# A helical minibinder against ribose-5-phosphate isomerase

A phenylalanine in a loop, with charged residues on either side, marks this site on bacterial ribose-5-phosphate isomerase. The binder facing it is a helical miniprotein of 75 residues.

Target sequence: MIQNLAIASDHAGYNLKTFLINQLDSDINIKDFGTDNENSCDFPDFAQELCNFINENNSSYRGLLICGSGVGMSIAANKIKGIRAANVVDELTAIQSVEHNNVNVLCLGSNNVSNENALSIVLKFLNTYMLEEERYIRRVGKLEN

Starting binder sequence: MSLMEYFRERGATSPEYAALLLKFMARLAVQIAASEREAREKGDSPANARVRRSARRRYAEPLEELESGRYREMR

Computed backbone of the complex, before any changes:
């Protein structure tokens, strides 16, 4: 299982982020890139900072970005070279995002997933590895340019 | 939904919630110490400083809850 998680949210994702940090197993090393309160803030800034860290630590860390819907975070993250981000709402999609597309940054919407489902989704994301099949390696390679 | 609201809805007792807060604070204290150690040994970075600030902020919230005693309103 990946044991190193970088996490960030905007104001809309703050409470879900707090819940996840509280409830994730203490074996998981968490680096929280903010926000650190519920005051309004700009999600692209947190996405940029977290994604830069993921690119520098891609063998040991996975990223989690949380906003209201997850959509804005996924857009911001995918503009950064080296990042493959997926906005997901369930375990199956989280598993397939890693197995098929080697997603290294997961995006959640605090309005779209319950606390319990988010916890389960993140655990599956950290426990899943890319399938070592030629077709998936080839397809992911085309995303990297 | 805040941590207190979440656990209250699920029937946690006051001692159970207080124990959860203390455990959370202990985890955050370890993270703060690790970030301070990194800053001393390798020099600080904007990313490390942000991580440390976030952990300190998150530590202050459960501390305020414990000091206020509001959690005693739970079972």

Each candidate makes substitutions in the parent sequence, the best binder up to that point, and is compared with it. All structures and binding outcomes here are computed, and none are measured.

## 1. V51->A

Let's talk about V51->A, in binder helix 3, where the valine rests against target K31 and F33. It is predicted to hurt binding severely, and no reliable bound arrangement emerges. Alanine is probably too short to cover the phenylalanine ring and the nonpolar stem of the lysine.

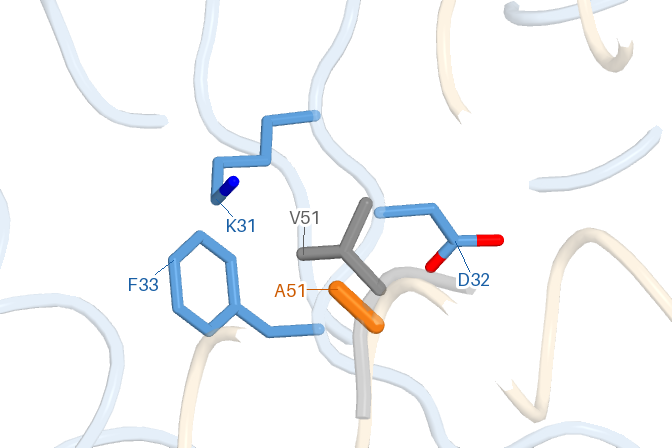
V51->A, with the old side chain in gray, the new one in orange and target K31, D32 and F33 in blue. Dashes in these pictures mark polar contacts in a single prediction; the text follows the consensus of the predictions, so the two can differ.

## 2. L20->F + S54->E

Binder L20, in helix 2, only grazes target N22 and Q23. Binder S54, in helix 3, sits against target D32 and hydrogen-bonds to its backbone. When L20->F + S54->E is applied, predicted contact with the target should weaken sharply.

The binder can no longer be placed with confidence. Glutamate may crowd and repel target D32, although its effect cannot be separated from that of the phenylalanine.

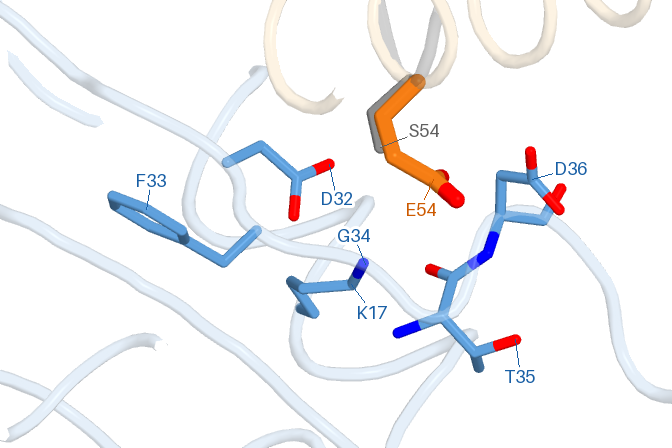
S54->E beside target K17 and the stretch from D32 to D36.

## 3. R50->Y + R58->M

Both arginines belong to binder helix 3. R50 lies against target F33 and E49 and forms a salt bridge with the latter, while R58 touches target I21 and pairs with target D32. For R50->Y + R58->M, the model expects binding to fall steeply.

No convincing complex results. Both replacements keep some bulk but lack positive charge, so lost salt bridges are a plausible cause, with either or both responsible.

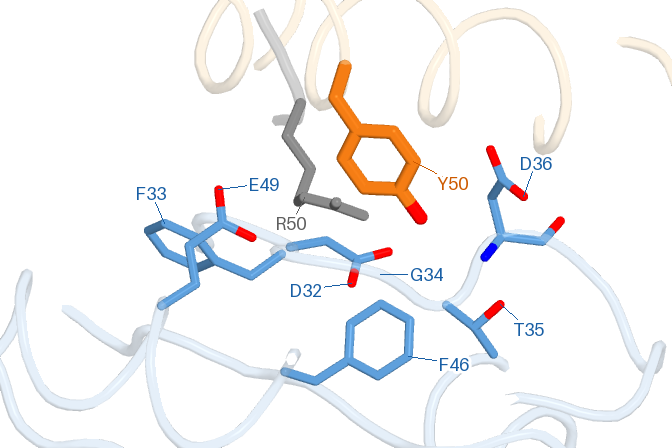
R50->Y among target residues including F33, D36, F46 and E49.

## 4. R27->P + R58->P

Binder R27, in helix 2, hydrogen-bonds to the target backbone at I21, L24, D25 and I28, and binder R58 meets target I21 and D32. R27->P + R58->P likely disfavors complex formation, with a clear predicted loss.

The binding mode becomes uncertain. Proline cannot donate arginine's hydrogen bonds and tends to break helices, which could matter at either position. The contacts do not explain why the loss is milder than in the preceding candidates.

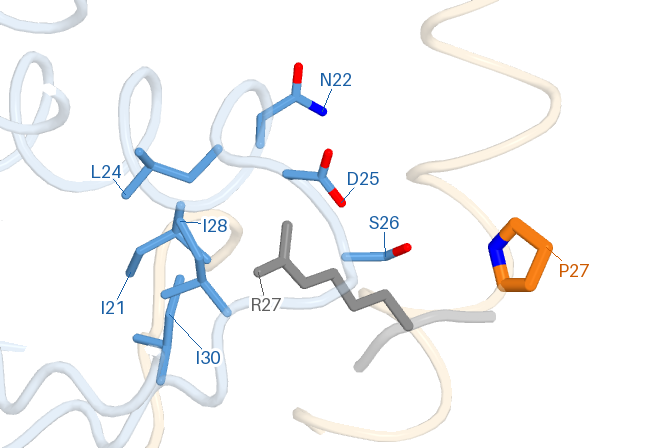
R27->P near target I21, L24, D25 and I28.

## 5. F24->L + E38->F

Let's talk about F24->L + E38->F, both in binder helix 2. F24 leans on target I21 and N22, whereas E38 just brushes target K31. The pair is predicted to hurt binding badly, leaving no well-defined complex. Leucine may fill the ring's space poorly, or removing an acid near the target lysine may be costly.

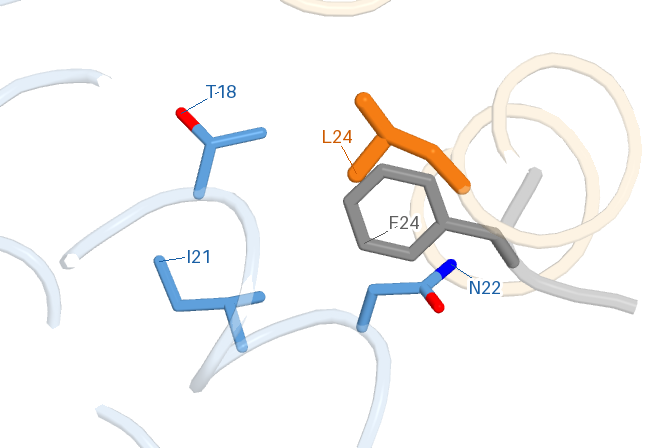
F24->L facing target T18, I21 and N22.

## 6. R27->K + V51->H

Binder R27 bonds to the target backbone around D25, and binder V51 covers target K31 and F33. When R27->K + V51->H is applied, modelled contact with the target should weaken greatly.

The prediction settles on no dependable placement. Lysine keeps the charge but lacks arginine's broad array of hydrogen-bond donors, and histidine is larger and more polar than valine. Either could account for the result.

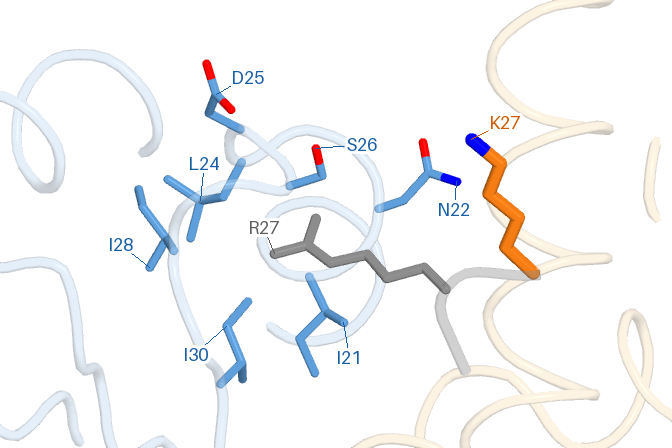
R27->K alongside target I21, L24, D25 and I28.

## 7. A34->E

Binder A34, in helix 2, has no persistent contact with the target. For A34->E, the model expects binding to rise substantially, and this candidate becomes the parent sequence.

The glutamate has no consistent partner in this model either. Elsewhere, binder L20 now rests on target N22, and binder R27 touches target S26 while losing its bond to the backbone of target I28. These small changes do not explain so large a gain, though a better charge balance on an arginine-rich face is one possibility.

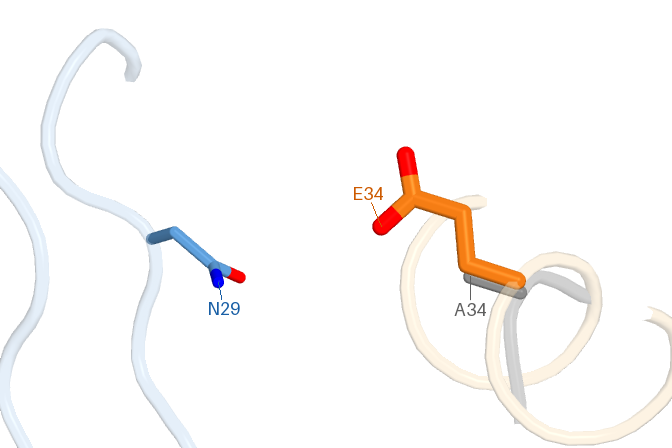
A34->E with target N29.

## 8. L3->Y

In the new parent sequence, binder L3 in helix 1 nestles against target F19 and N22. L3->Y likely disfavors complex formation, and the predicted penalty is large. No trustworthy bound structure remains, perhaps because a rigid aromatic ring cannot adapt to the space the leucine occupies.

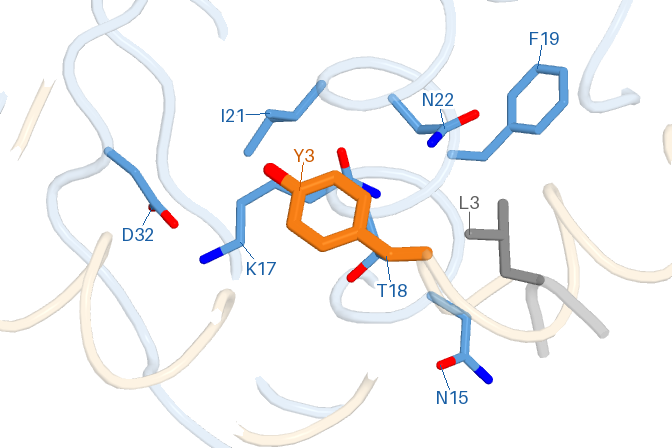
L3->Y near target T18, F19, I21 and N22.

## 9. E61->F

Let's talk about E61->F, in binder helix 3, where the glutamate touches target Y14 and hydrogen-bonds to it. It is predicted to hurt binding heavily, and the binder's position becomes unresolved. Phenylalanine cannot keep that hydrogen bond, and any contact between the rings apparently fails to compensate.

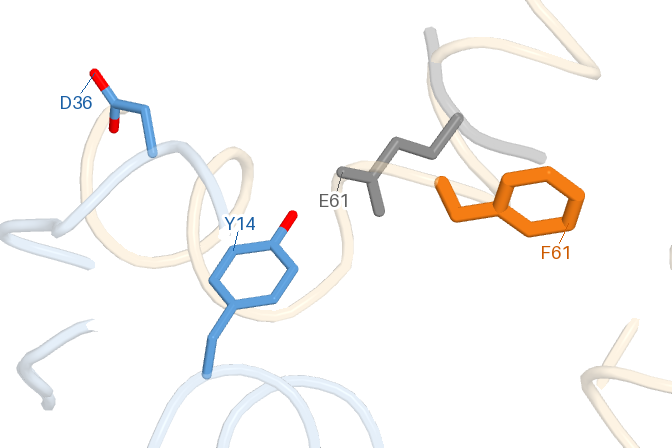
E61->F with target Y14 and D36.

## 10. L3->R + Y6->N

In binder helix 1, L3 contacts target F19 and N22. Nearby Y6 lies against target F19, N115 and E116 and hydrogen-bonds to the last. When L3->R + Y6->N is applied, predicted contact with the target should strengthen. Both substitutions join A34->E in the parent sequence.

The binder shifts on the target. Its R3 hydrogen-bonds to target N22 and lies along target D25 in a salt bridge, while its N6 hydrogen-bonds to target S26. The backbone of binder M1 bonds to target Q23, binder F7 meets target S26, and binder R10 trades target E116 for D27. Binder L20 loses contact with target N22, as does binder F24 with target I21.

Helix 1 seems to profit from matching polar side chains to the acidic stretch at target D25 to D27. Neither substitution can be credited alone.

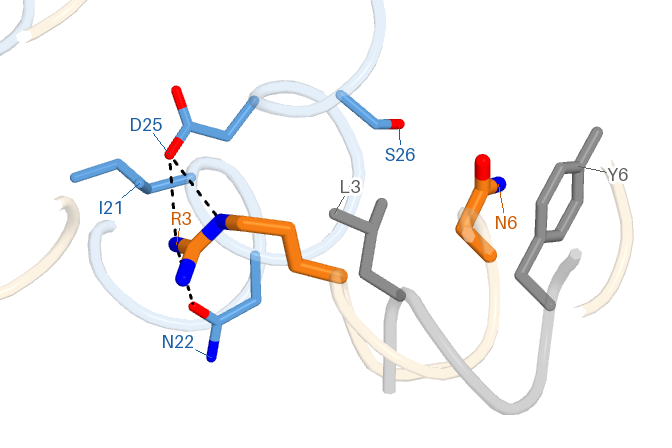
L3->R + Y6->N facing target I21, N22, D25 and S26.

## 11. F7->W

Binder F7, in helix 1, now rests on target S26. For F7->W, the model expects binding to fall sharply.

Tryptophan still touches that serine, but binder R3 no longer lies snugly against target D25, and binder R27 loses its bond to the backbone of target I28, which the current parent sequence has regained. The larger ring may nudge these neighbors out of position.

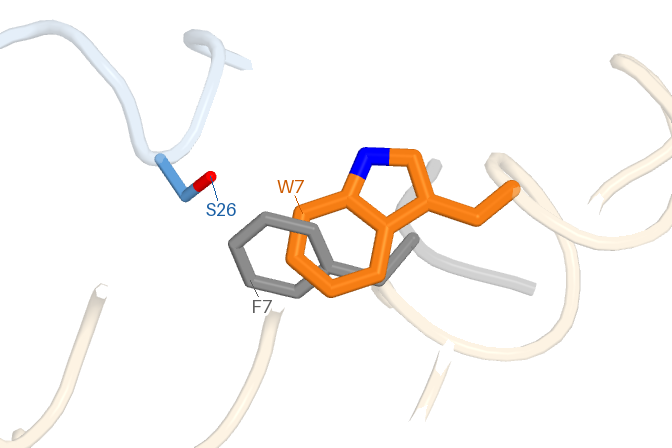
F7->W next to target S26.

## 12. R3->V + S54->D

Binder R3 hydrogen-bonds to target N22 and pairs with target D25, while binder S54 touches and hydrogen-bonds to target D32. R3->V + S54->D likely disfavors complex formation, by a wide predicted margin.

The model finds no clear way to seat the binder. Valine cannot supply arginine's polar bonds, and aspartate puts a negative charge beside target D32. This echoes candidate 2, but neither candidate isolates binder position 54.

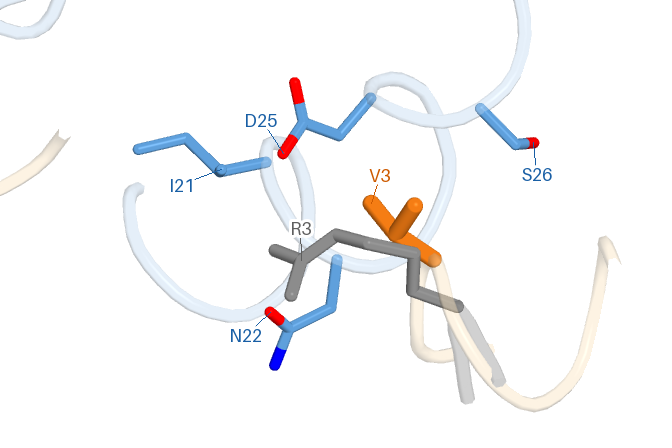
R3->V beside target I21, N22, D25 and S26.

## 13. R58->N

Let's talk about R58->N. In the shifted arrangement, this arginine in binder helix 3 rests on target I21, forms a salt bridge with target D25 and bonds to the backbone of target I30. The substitution is predicted to hurt binding greatly, with no reliable complex left. Short, neutral asparagine presumably cannot span those partners.

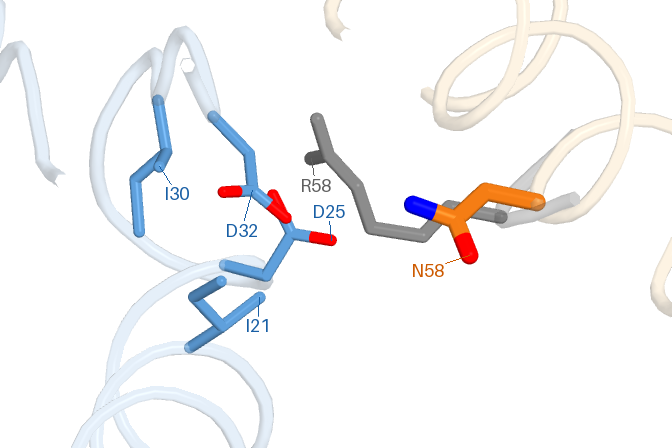
R58->N among target I21, D25, I30 and D32.

## 14. R53->H

Binder R53, in helix 3, forms a salt bridge with target D36. When R53->H is applied, predicted binding should persist about unchanged, and the parent sequence is kept.

Histidine makes no lasting target contact. Target D36 also loses its contact with binder R50 and its salt bridge with binder R57. That all this costs so little suggests these interactions are minor, as solvent-exposed salt bridges often are.

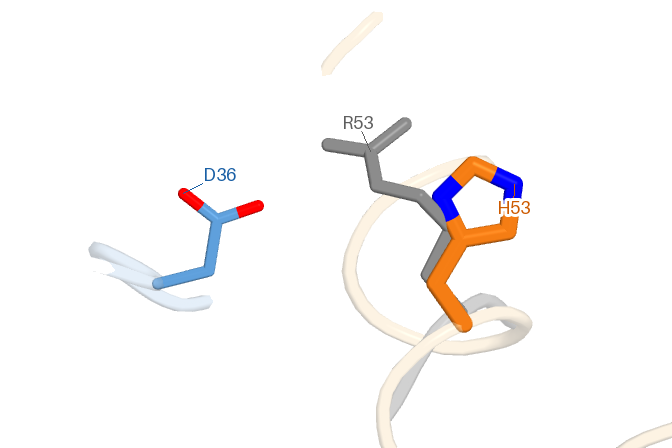
R53->H with target D36.

## 15. R57->K + R58->H

In binder helix 3, R57 pairs with target D36, and R58 reaches target I21, D25 and I30. For R57->K + R58->H, the model expects binding to fall a long way.

The bound orientation is left in doubt. Histidine, shorter than arginine and mostly neutral, is the likelier cause given candidate 13, but a contribution from the lysine cannot be excluded.

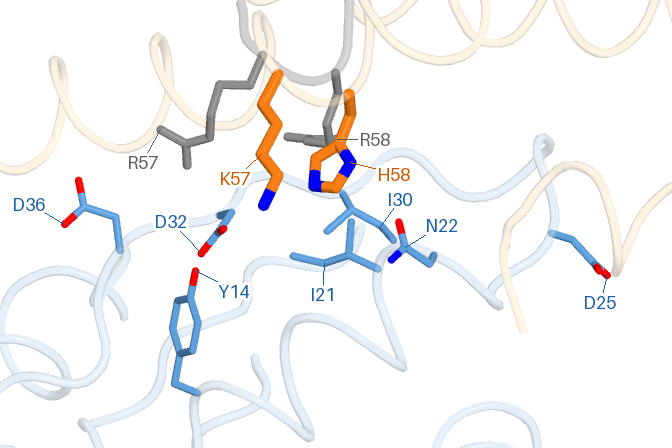
R57->K + R58->H near target I21, D25, I30, D32 and D36.

## 16. R58->Y

Binder R58 links the side chains of target I21 and D25 with the backbone of target I30. R58->Y likely disfavors complex formation, and the computed loss is large.

Tyrosine lies against target I21 and D32 and hydrogen-bonds to the latter. Binder R3 also rearranges: it leaves target D25, touches target N22 without the former hydrogen bond, and bonds to the target backbone at I21 and L24. Target D25 thus loses its pairing with both arginines, which the new contacts probably cannot offset.

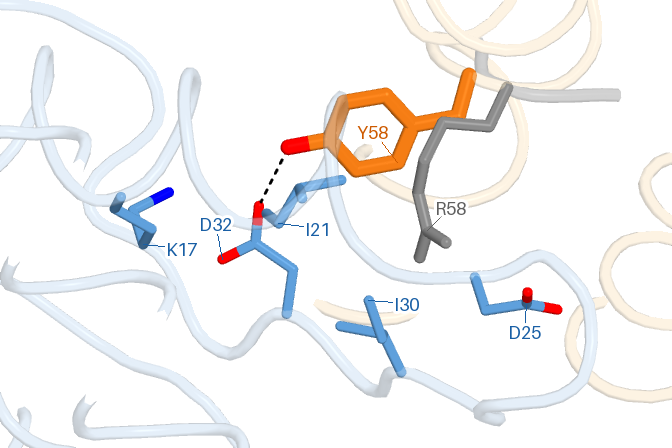
R58->Y among target K17, I21, D25, I30 and D32.

## 17. R27->F

Let's talk about R27->F, in binder helix 2, where the arginine hydrogen-bonds to the backbone of target D25 and I28. It is predicted to hurt binding severely, and no credible bound structure appears. Phenylalanine offers no donors to backbone carbonyls. Together with the proline and lysine candidates, this suggests that the loop suits arginine's particular shape and bonding.

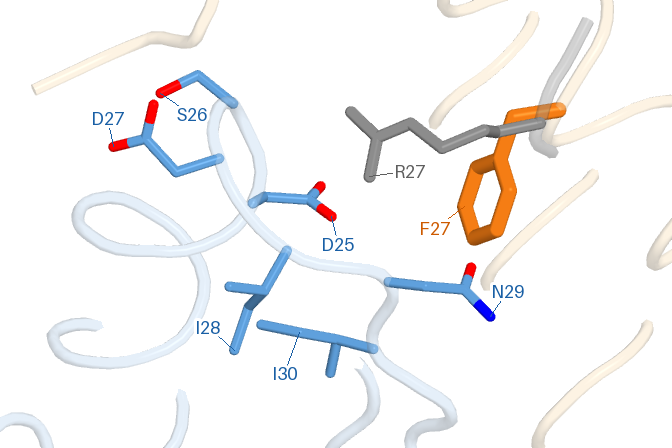
R27->F beside the target stretch from D25 to I30.

## The resulting design and what the target wants

The best design is candidate 10, which carries L3->R + Y6->N + A34->E. It is predicted to bind far better than the starting binder, with a confidently modelled interface.

Final binder sequence: MSRMENFRERGATSPEYAALLLKFMARLAVQIAESEREAREKGDSPANARVRRSARRRYAEPLEELESGRYREMR

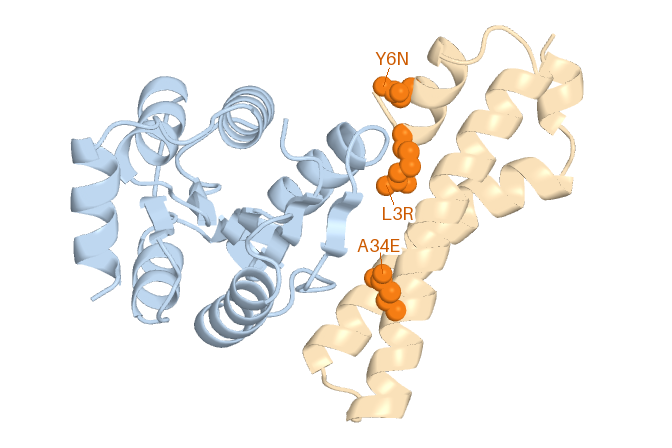
The whole final complex, with the target in pale blue, the binder in pale orange and side chains that differ from the start as orange spheres.

The predictions favor a binder that surrounds target D25 and the following loop with positive charge and hydrogen-bond donors. Arginines at binder positions 27 and 58 have the firmest support, since each bonds to the target backbone and replacing either alone is very costly. In binder helix 1, the favored combination is R3 with N6, alongside phenylalanine at position 7 and R10 facing target D27.

Along target K31 to F33, the predictions favor a compact nonpolar side chain such as valine at binder position 51 and, less certainly, a small neutral hydrogen-bonding one at 54. Binder R50 covers target F33 and pairs with target E49. Glutamate is favored at binder position 34, and in the final model it forms a salt bridge with target K31. Salt bridges to target D36 appear dispensable.

The same predictions argue against replacing binder R27 or R58, shrinking V51 to alanine, or placing tyrosine at 3 or tryptophan at 7. Phenylalanine at 61 is also disfavored, at least before the binder shifts. Acids facing target D32 and prolines in the binding helices look best avoided too, though that evidence comes only from paired substitutions.